# An antibody Fv against a cupin type-2 domain-containing protein

The starting design was a 226-residue antibody Fv, set mainly against loops of a cupin type-2 domain-containing protein.

Target: MSDSHSHSHDHSSHTHDHDHDHGHSHSHDVPPHLFQATSSDDHPPDNWRESGVRVIPANSLDTNTAQTPGMNRAAAITTARVGAQKLWAGTVKIHPNAKTGAHHHGHLESVIYVVKGKARMRWGERLEFTAEAGPGDFIYVPPYVPHQEINAKEDEELECVLMRSDGEAIAVNLPDVEPVETPEGVKWIDPTHPTGGV

Starting design: VH: QVQLVQSGPEVKKPGTSMKISCKASGFSLTDSIVQWVRQARGQRLEWIGWIILIFNLINYAQKFQERVTITRDMSTSTAYMELSSLRSEDTAVYYCAAARIYSFRFAYWGQGTLVTVSS VL: DIQMTQSPSSLSASVGDRVTITCRASQSVYSLLNWYQQKPGRAPKLLIYAASRLQSGVPSRFSGSGSGTDFTLTISSLQPEDFATYYCQQSYNDLFTFGQGTKLEIK

Modelled complex:
Amino acid sequence: MSDSHSHSHDHSSHTHDHDHDHGHSHSHDVPPHLFQATSSDDHPPDNWRESGVRVIPANSLDTNTAQTPGMNRAAAITTARVGAQKLWAGTVKIHPNAKTGAHHHGHLESVIYVVKGKARMRWGERLEFTAEAGPGDFIYVPPYVPHQEINAKEDEELECVLMRSDGEAIAVNLPDVEPVETPEGVKWIDPTHPTGGV
Amino acid sequence: QVQLVQSGPEVKKPGTSMKISCKASGFSLTDSIVQWVRQARGQRLEWIGWIILIFNLINYAQKFQERVTITRDMSTSTAYMELSSLRSEDTAVYYCAAARIYSFRFAYWGQGTLVTVSS
Amino acid sequence: DIQMTQSPSSLSASVGDRVTITCRASQSVYSLLNWYQQKPGRAPKLLIYAASRLQSGVPSRFSGSGSGTDFTLTISSLQPEDFATYYCQQSYNDLFTFGQGTKLEIK
Repeated sequence: MSDSHSHSHDHSSHTHDHDHDHGHSHSHDVPPHLFQATSSDDHPPDNWRESGVRVIPANSLDTNTAQTPGMNRAAAITTARVGAQKLWAGTVKIHPNAKTGAHHHGHLESVIYVVKGKARMRWGERLEFTAEAGPGDFIYVPPYVPHQEINAKEDEELECVLMRSDGEAIAVNLPDVEPVETPEGVKWIDPTHPTGGV
Repeated sequence: QVQLVQSGPEVKKPGTSMKISCKASGFSLTDSIVQWVRQARGQRLEWIGWIILIFNLINYAQKFQERVTITRDMSTSTAYMELSSLRSEDTAVYYCAAARIYSFRFAYWGQGTLVTVSS
Repeated sequence: DIQMTQSPSSLSASVGDRVTITCRASQSVYSLLNWYQQKPGRAPKLLIYAASRLQSGVPSRFSGSGSGTDFTLTISSLQPEDFATYYCQQSYNDLFTFGQGTKLEIK
């Protein structure tokens, strides 16, 4: 029987409480009359109404993050900003004609959601496979897969949401990759509906 | 029955090289990550390196970086590990183990290959 | 390299005992941690993957817990076949280091 691949991200119980000030020691000031639904010790912490769900405004994304020429990344969800344990999320804007070199992200899984423009992905040992994605499409990048992100447009910015499976950025450049000249276009077939594509 | 099969035991002189093969029975290693591990008598497990066969991505422990070469043969879905400039302290059982590249679930282990380095 | 330190280095226990073995990483490995059982002259056998997931065919008396830097393997009721050496291994940083092992002996 083939191994069942199970990426259990069972990190939720880890108390990394050396960081009981997620950034600063404290703590936003919640008006008592708006959020004071409970007062006993068996209730959520005083600030849980604000810290239970965090909405990160678009004008508060963190641009002080690693950047690639021709690309602008901004972080929204990280361990430092919100205490996230299993996710990183942010945005990336990729200028016309910009592309990454070949690289992979180690054990991280990545998701890219195209907001605007057209992305072209290349992947494989020699970047021999390719597929394009437009607005509304999702791109999944498994662990260790060599790949390259390309803005497929010469005159339009590519805007994406980027998500990763933990809070630390990992990028391993592969400068010795010799890309094939003509990659093979690949069309995803949903394994849960395989007869739908005949 | 699914398992990994390694090449047989070797007796080597110091200064020479040895090369061990690892091949799956019942499945293909092509989309697997294969790690190499050794264990001298009475000692702990020692990680040597890994390869993801389909991408030819390879990593080595720093201790072995200068002497180890991990390779693949895609036509036979076989992984190889070669250790050069052998010393007596390289006498150990060498294992390969495999997982799918998504999981790092190293459920499949080879039987081990004893390499003896003596003059 | 991420150092993996197991505790204790050895322990003696009786059949039926509850046994706990710990593994500590020098930095967070999140849940990318495996536990193996090894008997003399045999290859390691995977018991637990992803810190807490039980490998197929492994008895339910084995369990794993923890995340980040501190991990625990528990055997709820020790059986005669459980006397072996146990190893943890992290796979977080591309350099898949092992702990030094914990030898579990019959008493």

Numbering is sequential along each chain, not by an antibody scheme. All structures and effects described here were computed, not measured.

Target Y144 lay at the centre of the interface, where heavy-chain W50, I52, L57 and F104 packed against it and light-chain D94 hydrogen-bonded to it. Heavy-chain F55 covered target G124, V145 and P146, heavy-chain Y102 lay on target P142 and P143, and heavy-chain R72 formed a salt bridge with target E125. Light-chain L32 and Y92 joined heavy-chain F104 around target H107, while light-chain Y30 and Y92 reached target D166 and E168, respectively.

## Trial 1: light-chain Y49→E/S52→G

Light-chain Y49→E/S52→G left predicted affinity about the same. Neither framework position 49 nor CDR-L2 position 52 held a steady target contact before or after, which probably explains the indifference, although the pose shifted. The starting design was retained.

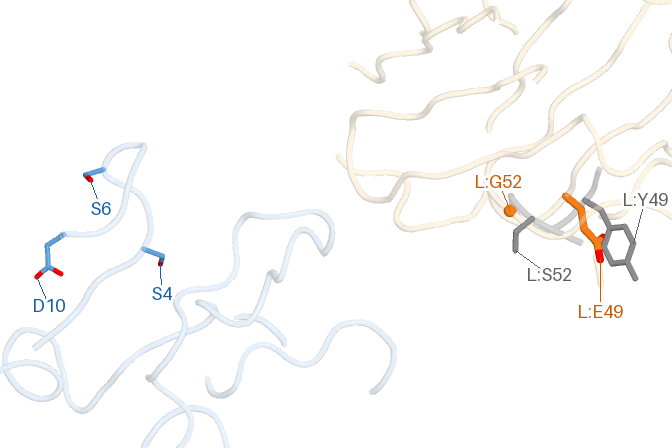
Light-chain Y49→E/S52→G near target S4, S6 and D10, with old side chains gray, new ones orange and target residues blue. In every panel, a dashed line is a polar contact in that particular model; the text goes by what most predictions agree on, which may be fewer bonds.

## Trial 2: heavy-chain F55→W/Y102→R

With heavy-chain F55→W/Y102→R, predicted affinity increased. In CDR-H2, tryptophan covered the same target G124, V145 and P146 as phenylalanine, and its broader ring may suit that largely nonpolar patch. In CDR-H3, arginine gave up the tyrosine's packing on target P142 and P143 and only grazed Y140 and P142. The pose shifted, bringing heavy-chain N56 against target E125. Neither replacement could be credited separately, and both were carried forward.

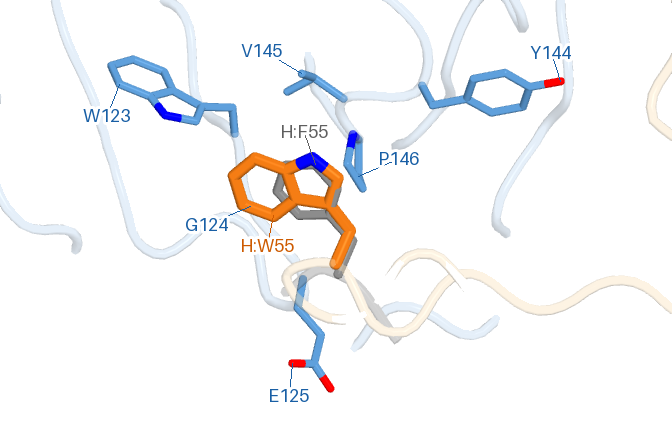
Heavy-chain F55→W with target W123, G124, E125 and Y144 to P146.

## Trial 3: light-chain Y30→F/Y92→T

Light-chain Y30→F/Y92→T was predicted to impair binding severely relative to the best design so far. Y30 in CDR-L1 had packed on target D166, and Y92 in CDR-L3 had met target H107 through packing and a backbone hydrogen bond. The variant could not be placed reliably. Losing a hydroxyl at one site or a ring at the other could have been responsible.

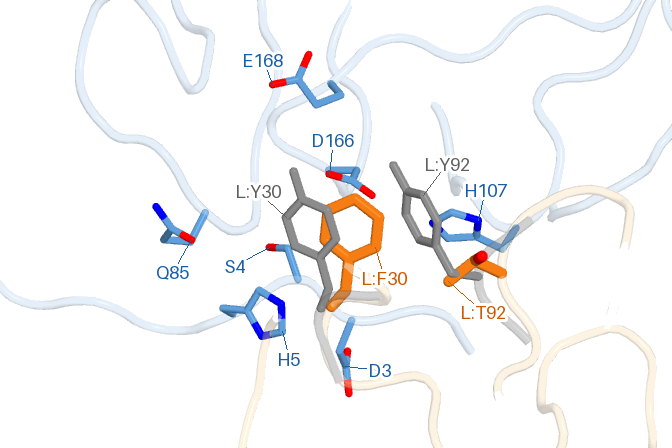
Light-chain Y30→F/Y92→T laid onto the earlier pose, near target H107, D166 and E168.

## Trial 4: heavy-chain N56→D

The predicted effect of heavy-chain N56→D was strongly negative. The CDR-H2 asparagine had rested against target E125, and no dependable pose emerged with aspartate. The two side chains are nearly the same shape, so repulsion between neighbouring carboxylates is the likely cause.

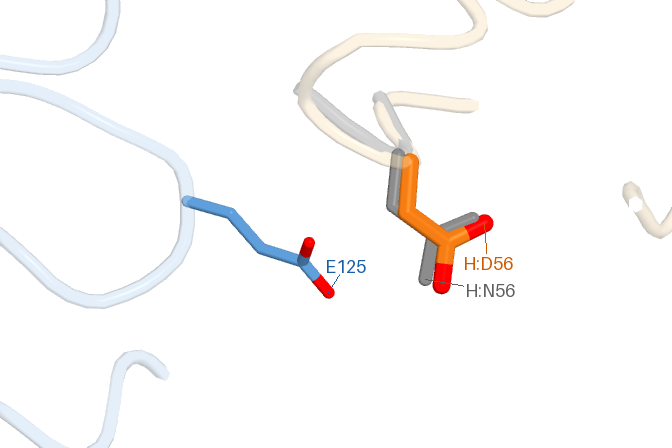
Heavy-chain N56→D laid onto the earlier pose, beside target E125.

## Trial 5: light-chain V29→G

Light-chain V29→G made little difference to the modelled interaction and was not kept. Neither residue at this CDR-L1 position touched the target consistently. As the pose moved, heavy-chain R102 gained packing on target P143, and light-chain Y30 on target H107 and I170. Heavy-chain F104 lost its packing on target Y144, and light-chain Y92 on target H107. These changes may have cancelled out.

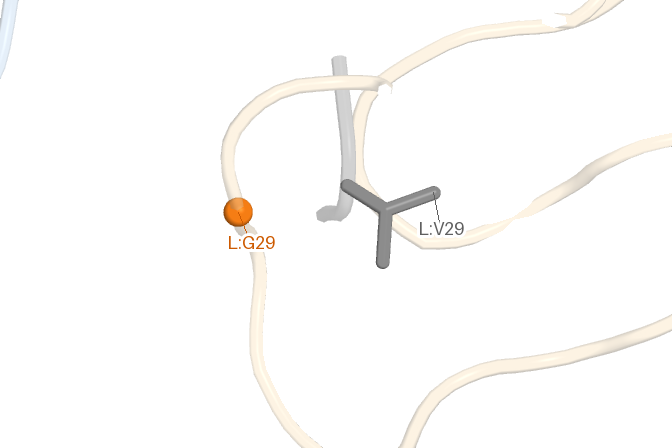
Light-chain V29→G, with no target residue close enough to be drawn.

## Trial 6: light-chain D94→W

Light-chain D94→W was predicted to destabilize the complex greatly. The CDR-L3 aspartate had hydrogen-bonded to target Y144, whereas the variant's position was uncertain. Tryptophan cannot stand in for a carboxylate as an acceptor, and its bulk may also have crowded the site.

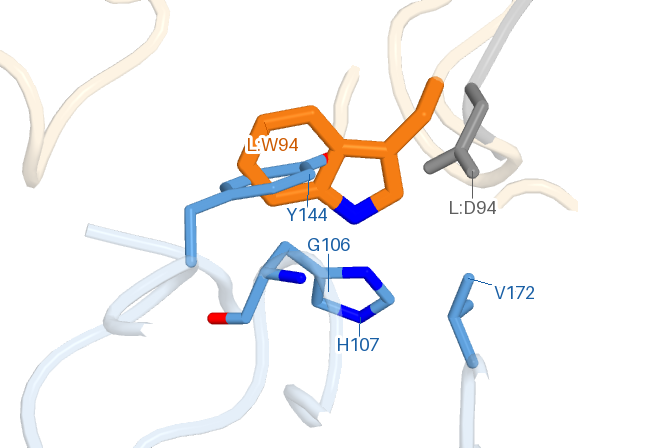
Light-chain D94→W laid onto the earlier pose, near target G106, H107, Y144 and V172.

## Trial 7: light-chain L32→F

Predicted affinity was essentially unchanged by light-chain L32→F. Both side chains packed from CDR-L1 onto target H107, with some movement of the pose. Either nonpolar shape apparently served, and leucine stayed.

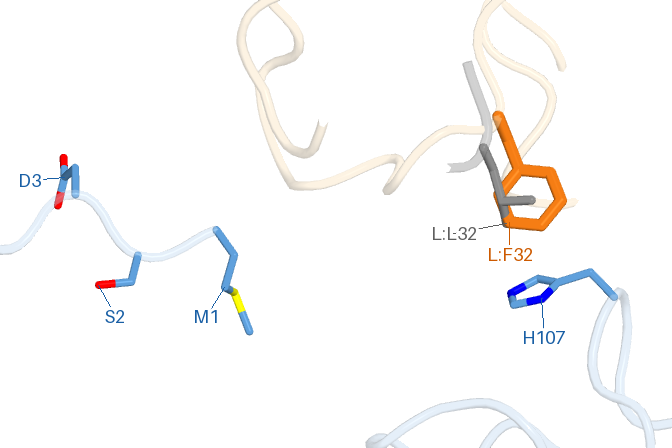
Light-chain L32→F with target H107 and M1 to D3.

## Trial 8: heavy-chain L57→M/F104→Y

The modelled interaction became much weaker with heavy-chain L57→M/F104→Y. L57 in CDR-H2 had nestled among target H104, Y144, P146 and L174, and F104 in CDR-H3 had packed on target Y144. No trustworthy pose remained. A flexible, unbranched chain or an added hydroxyl might each have disturbed this packing.

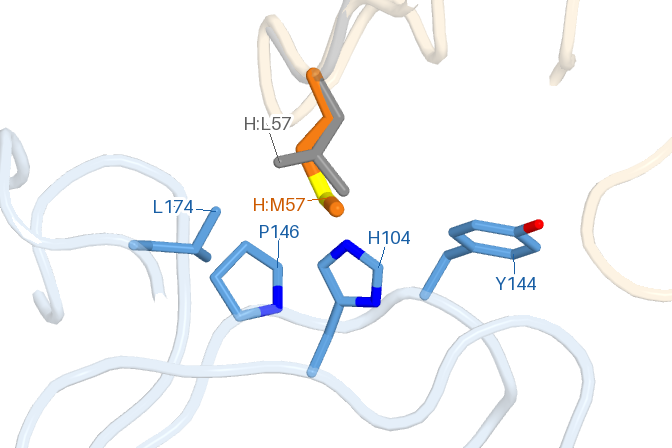
Heavy-chain L57→M laid onto the earlier pose, among target H104, Y144, P146 and L174.

## Trial 9: heavy-chain L57→F/light-chain Y92→E

Combining heavy-chain L57→F with light-chain Y92→E sharply decreased predicted affinity. The replacements altered the leucine beside target Y144 and the ring on target H107, and the new contacts could not be established. Glutamate may have been unwelcome near target D166 and E168, but its effect was not isolated.

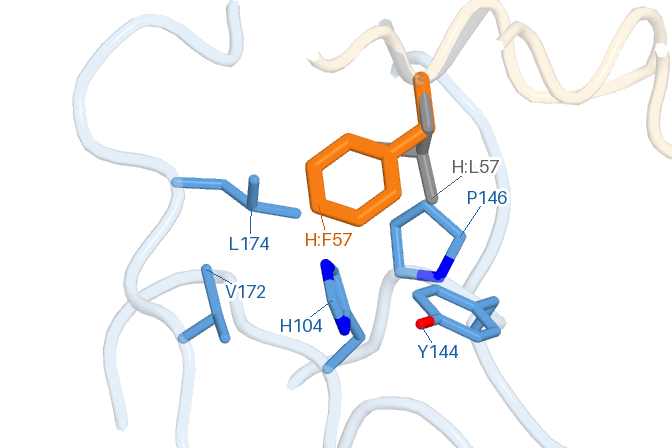
Heavy-chain L57→F laid onto the earlier pose, among target H104, Y144, P146, V172 and L174.

## Trial 10: heavy-chain F104→Y/light-chain Y92→N

Heavy-chain F104→Y together with light-chain Y92→N had a large negative predicted effect. The original rings had packed on target Y144 and H107, respectively, and the variant had no well-defined pose. Asparagine offers much less packing surface than tyrosine, though the hydroxyl added at heavy-chain 104 was an equally possible cause.

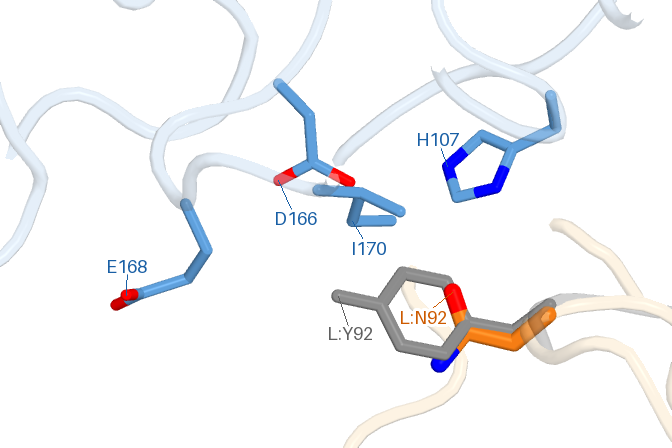
Light-chain Y92→N laid onto the earlier pose, near target H107, D166, E168 and I170.

## Trial 11: heavy-chain L57→F/R102→E

Heavy-chain L57→F/R102→E was predicted to impair binding greatly, and its placement was unreliable. R102 had only brushed target Y140 and P142, while L57 had been closely packed beside target Y144. That made the leucine replacement the likelier cause, although charge reversal could have mattered against a target rich in acidic residues.

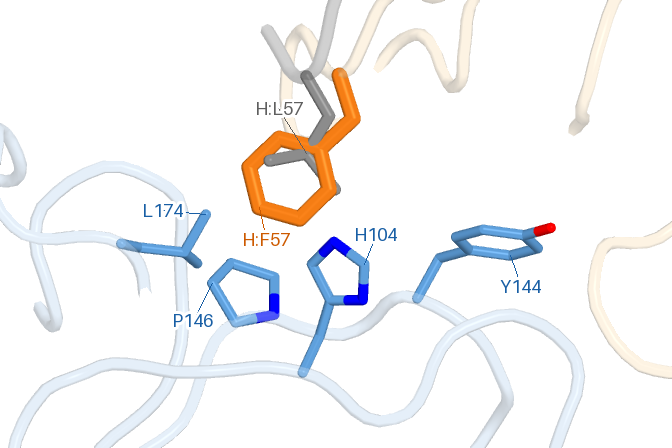
Heavy-chain L57→F with target H104, Y144, P146 and L174.

## Trial 12: heavy-chain L57→D

Predicted affinity fell steeply with heavy-chain L57→D alone. Leucine's packing on target H104, Y144, P146 and L174 gave way to an unresolved pose. Aspartate probably filled this largely nonpolar site poorly, and its charge would be costly to bury.

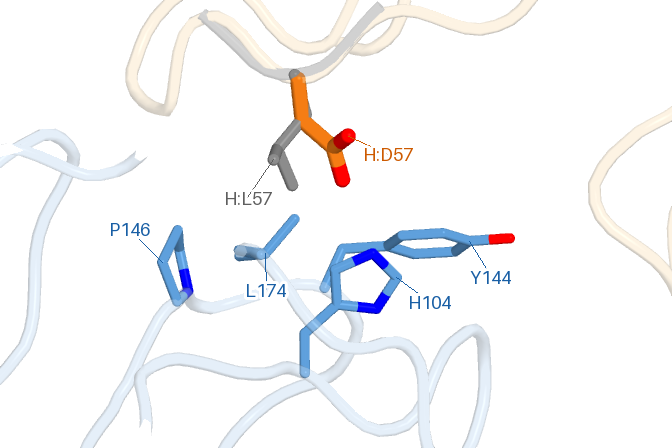
Heavy-chain L57→D laid onto the earlier pose, among target H104, Y144, P146 and L174.

## Trial 13: light-chain Y30→S

Light-chain Y30→S was predicted to stabilize the complex. Tyrosine had packed on target D166, whereas serine hardly reached it. The pose shifted, and light-chain Y92 gained a hydrogen bond to that aspartate. Removing the ring may have made room for a better polar partner. The variant became the best design so far.

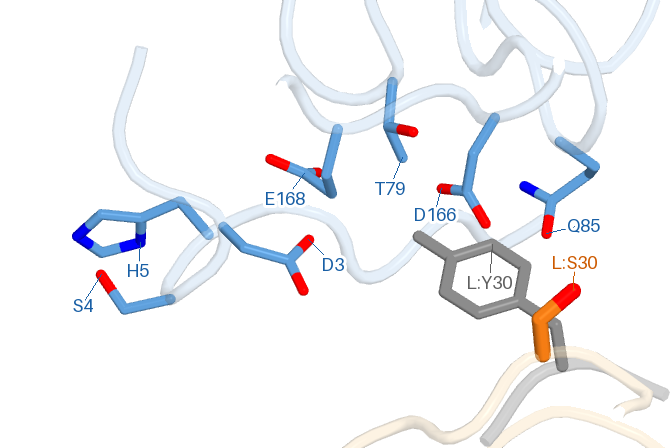
Light-chain Y30→S near target D3, Q85, D166 and E168.

## Trial 14: light-chain L32→T/F96→G

The modelled interaction got weaker with light-chain L32→T/F96→G. Threonine only skimmed target H107, on which leucine had packed, and glycine lost the CDR-L3 phenylalanine's faint contact with target Y144. In the shifted pose, light-chain D94 packed on Y144 but heavy-chain W50 no longer did. Shrinking both side chains probably loosened the fit, and neither replacement was kept.

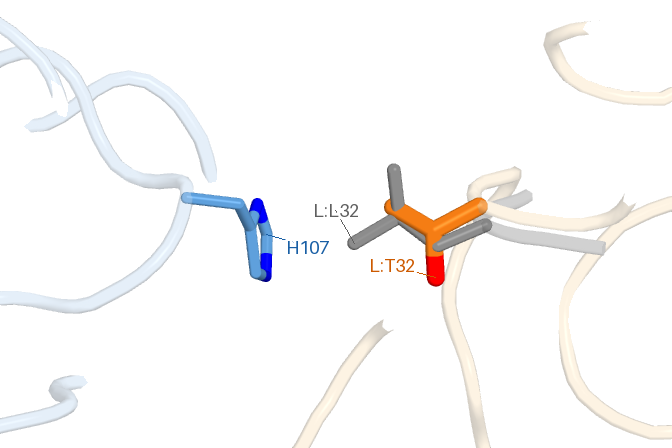
Light-chain L32→T beside target H107.

## Trial 15: light-chain S28→R/Y92→R

The predicted effect of light-chain S28→R/Y92→R was roughly neutral. In CDR-L1, S28 had scarcely touched target D3, whereas R28 hydrogen-bonded to target Q85 and formed salt bridges with target D166 and E168. R92 paired with the same acids and still packed on target H107, but lost the tyrosine's packing on D166 and I170. The pose moved, and light-chain S30 hydrogen-bonded to D166. Lost packing and the cost of stripping water from charges may have offset the new bonds. The pair was not carried forward.

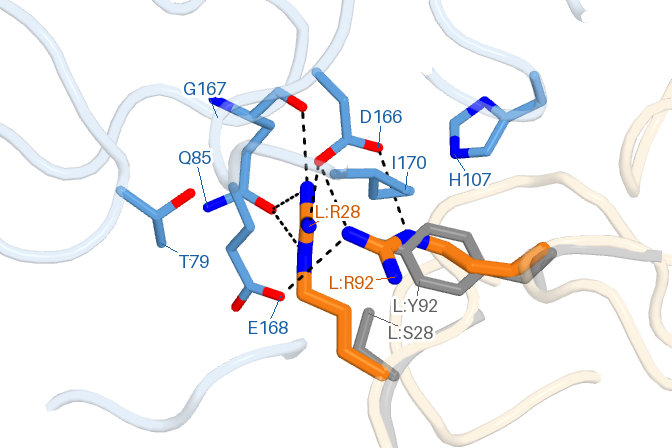
Light-chain S28→R/Y92→R with target Q85, H107, D166, E168 and I170.

## Trial 16: heavy-chain L57→N/light-chain S28→L

Heavy-chain L57→N with light-chain S28→L was predicted to destabilize the complex severely, leaving no credible pose. The serine had been marginal near target D3, while the leucine had packed on target H104, Y144 and L174. A polar amide at the leucine's site was the more plausible cause, in line with the aspartate result.

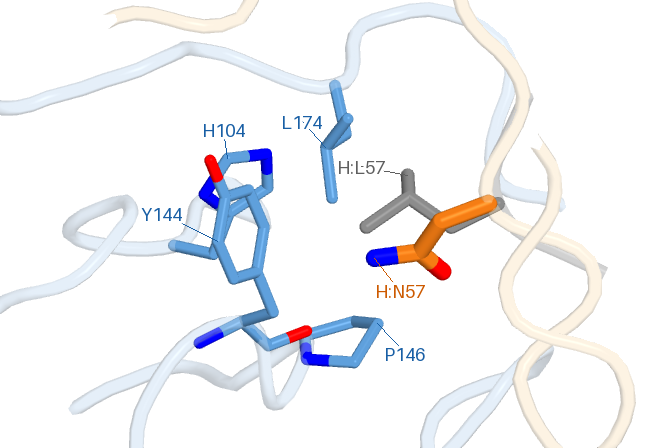
Heavy-chain L57→N laid onto the earlier pose, among target H104, Y144, P146 and L174.

## Trial 17: heavy-chain I54→T/L57→F

With heavy-chain I54→T/L57→F, predicted affinity decreased greatly. CDR-H2 position 54 only grazed target E125 before and after. Phenylalanine kept leucine's contacts with target H104, Y144 and L174 and added P146. The pose shifted, so that light-chain Y92 gained a backbone hydrogen bond to target H107 and heavy-chain N56 lost its packing on target E125. These contacts did not explain so large a drop.

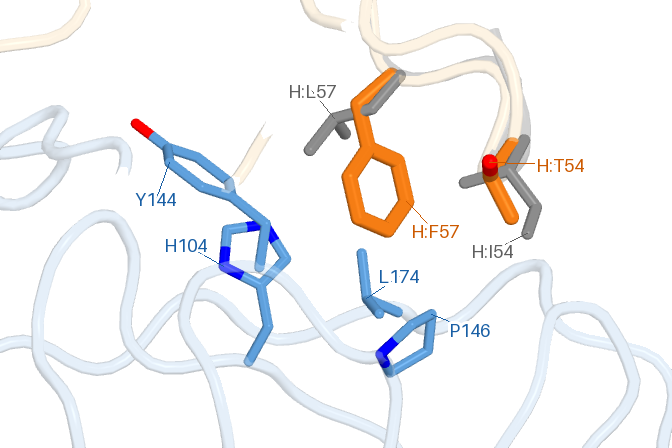
Heavy-chain I54→T/L57→F with target H104, Y144, P146 and L174, the old binder laid onto the new pose.

## The best design and what the target wants

The best design overall came from trial 13 and carried heavy-chain F55→W/Y102→R and light-chain Y30→S. Its interface was modelled with confidence, and its predicted affinity was far higher than at the start.

Final design: VH: QVQLVQSGPEVKKPGTSMKISCKASGFSLTDSIVQWVRQARGQRLEWIGWIILIWNLINYAQKFQERVTITRDMSTSTAYMELSSLRSEDTAVYYCAAARIRSFRFAYWGQGTLVTVSS VL: DIQMTQSPSSLSASVGDRVTITCRASQSVSSLLNWYQQKPGRAPKLLIYAASRLQSGVPSRFSGSGSGTDFTLTISSLQPEDFATYYCQQSYNDLFTFGQGTKLEIK

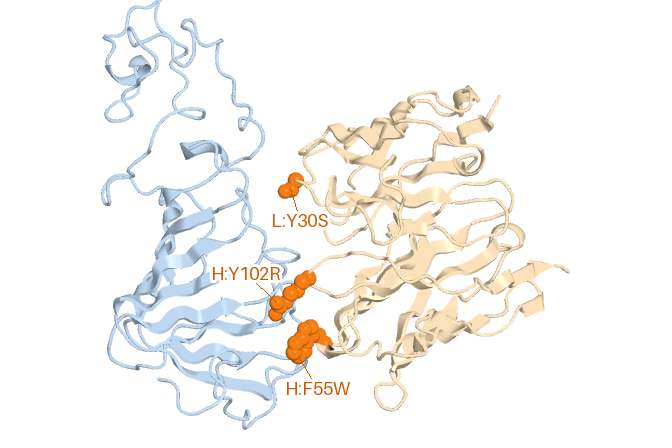
The final complex, target pale blue and binder pale orange, with side chains that differ from the start as orange spheres.

The predictions favored nonpolar packing around target Y144, supplied by heavy-chain W50, I52, L57, I101 and F104, with light-chain D94 as a hydrogen-bond partner. Every variant that replaced heavy-chain L57 fared far worse, although only aspartate was tested alone. Heavy-chain F104→Y, always paired, and light-chain D94→W were also disfavored.

Beside that core, the predictions favored a broad aromatic at heavy-chain 55 over target G124, V145 and P146, though tryptophan's gain was inseparable from heavy-chain Y102→R. At target E125 they favored neutral heavy-chain N56 over an acid, alongside the untested salt bridge from heavy-chain R72.

At target H107, the modelled preference was for substantial side chains: leucine or phenylalanine at light-chain 32, and tyrosine at light-chain 92, or arginine when paired with light-chain R28. Shorter residues at those two positions appeared only in losing pairs. Near target D166, a small serine at light-chain 30 was favored over tyrosine, while extra salt bridges brought no net predicted gain.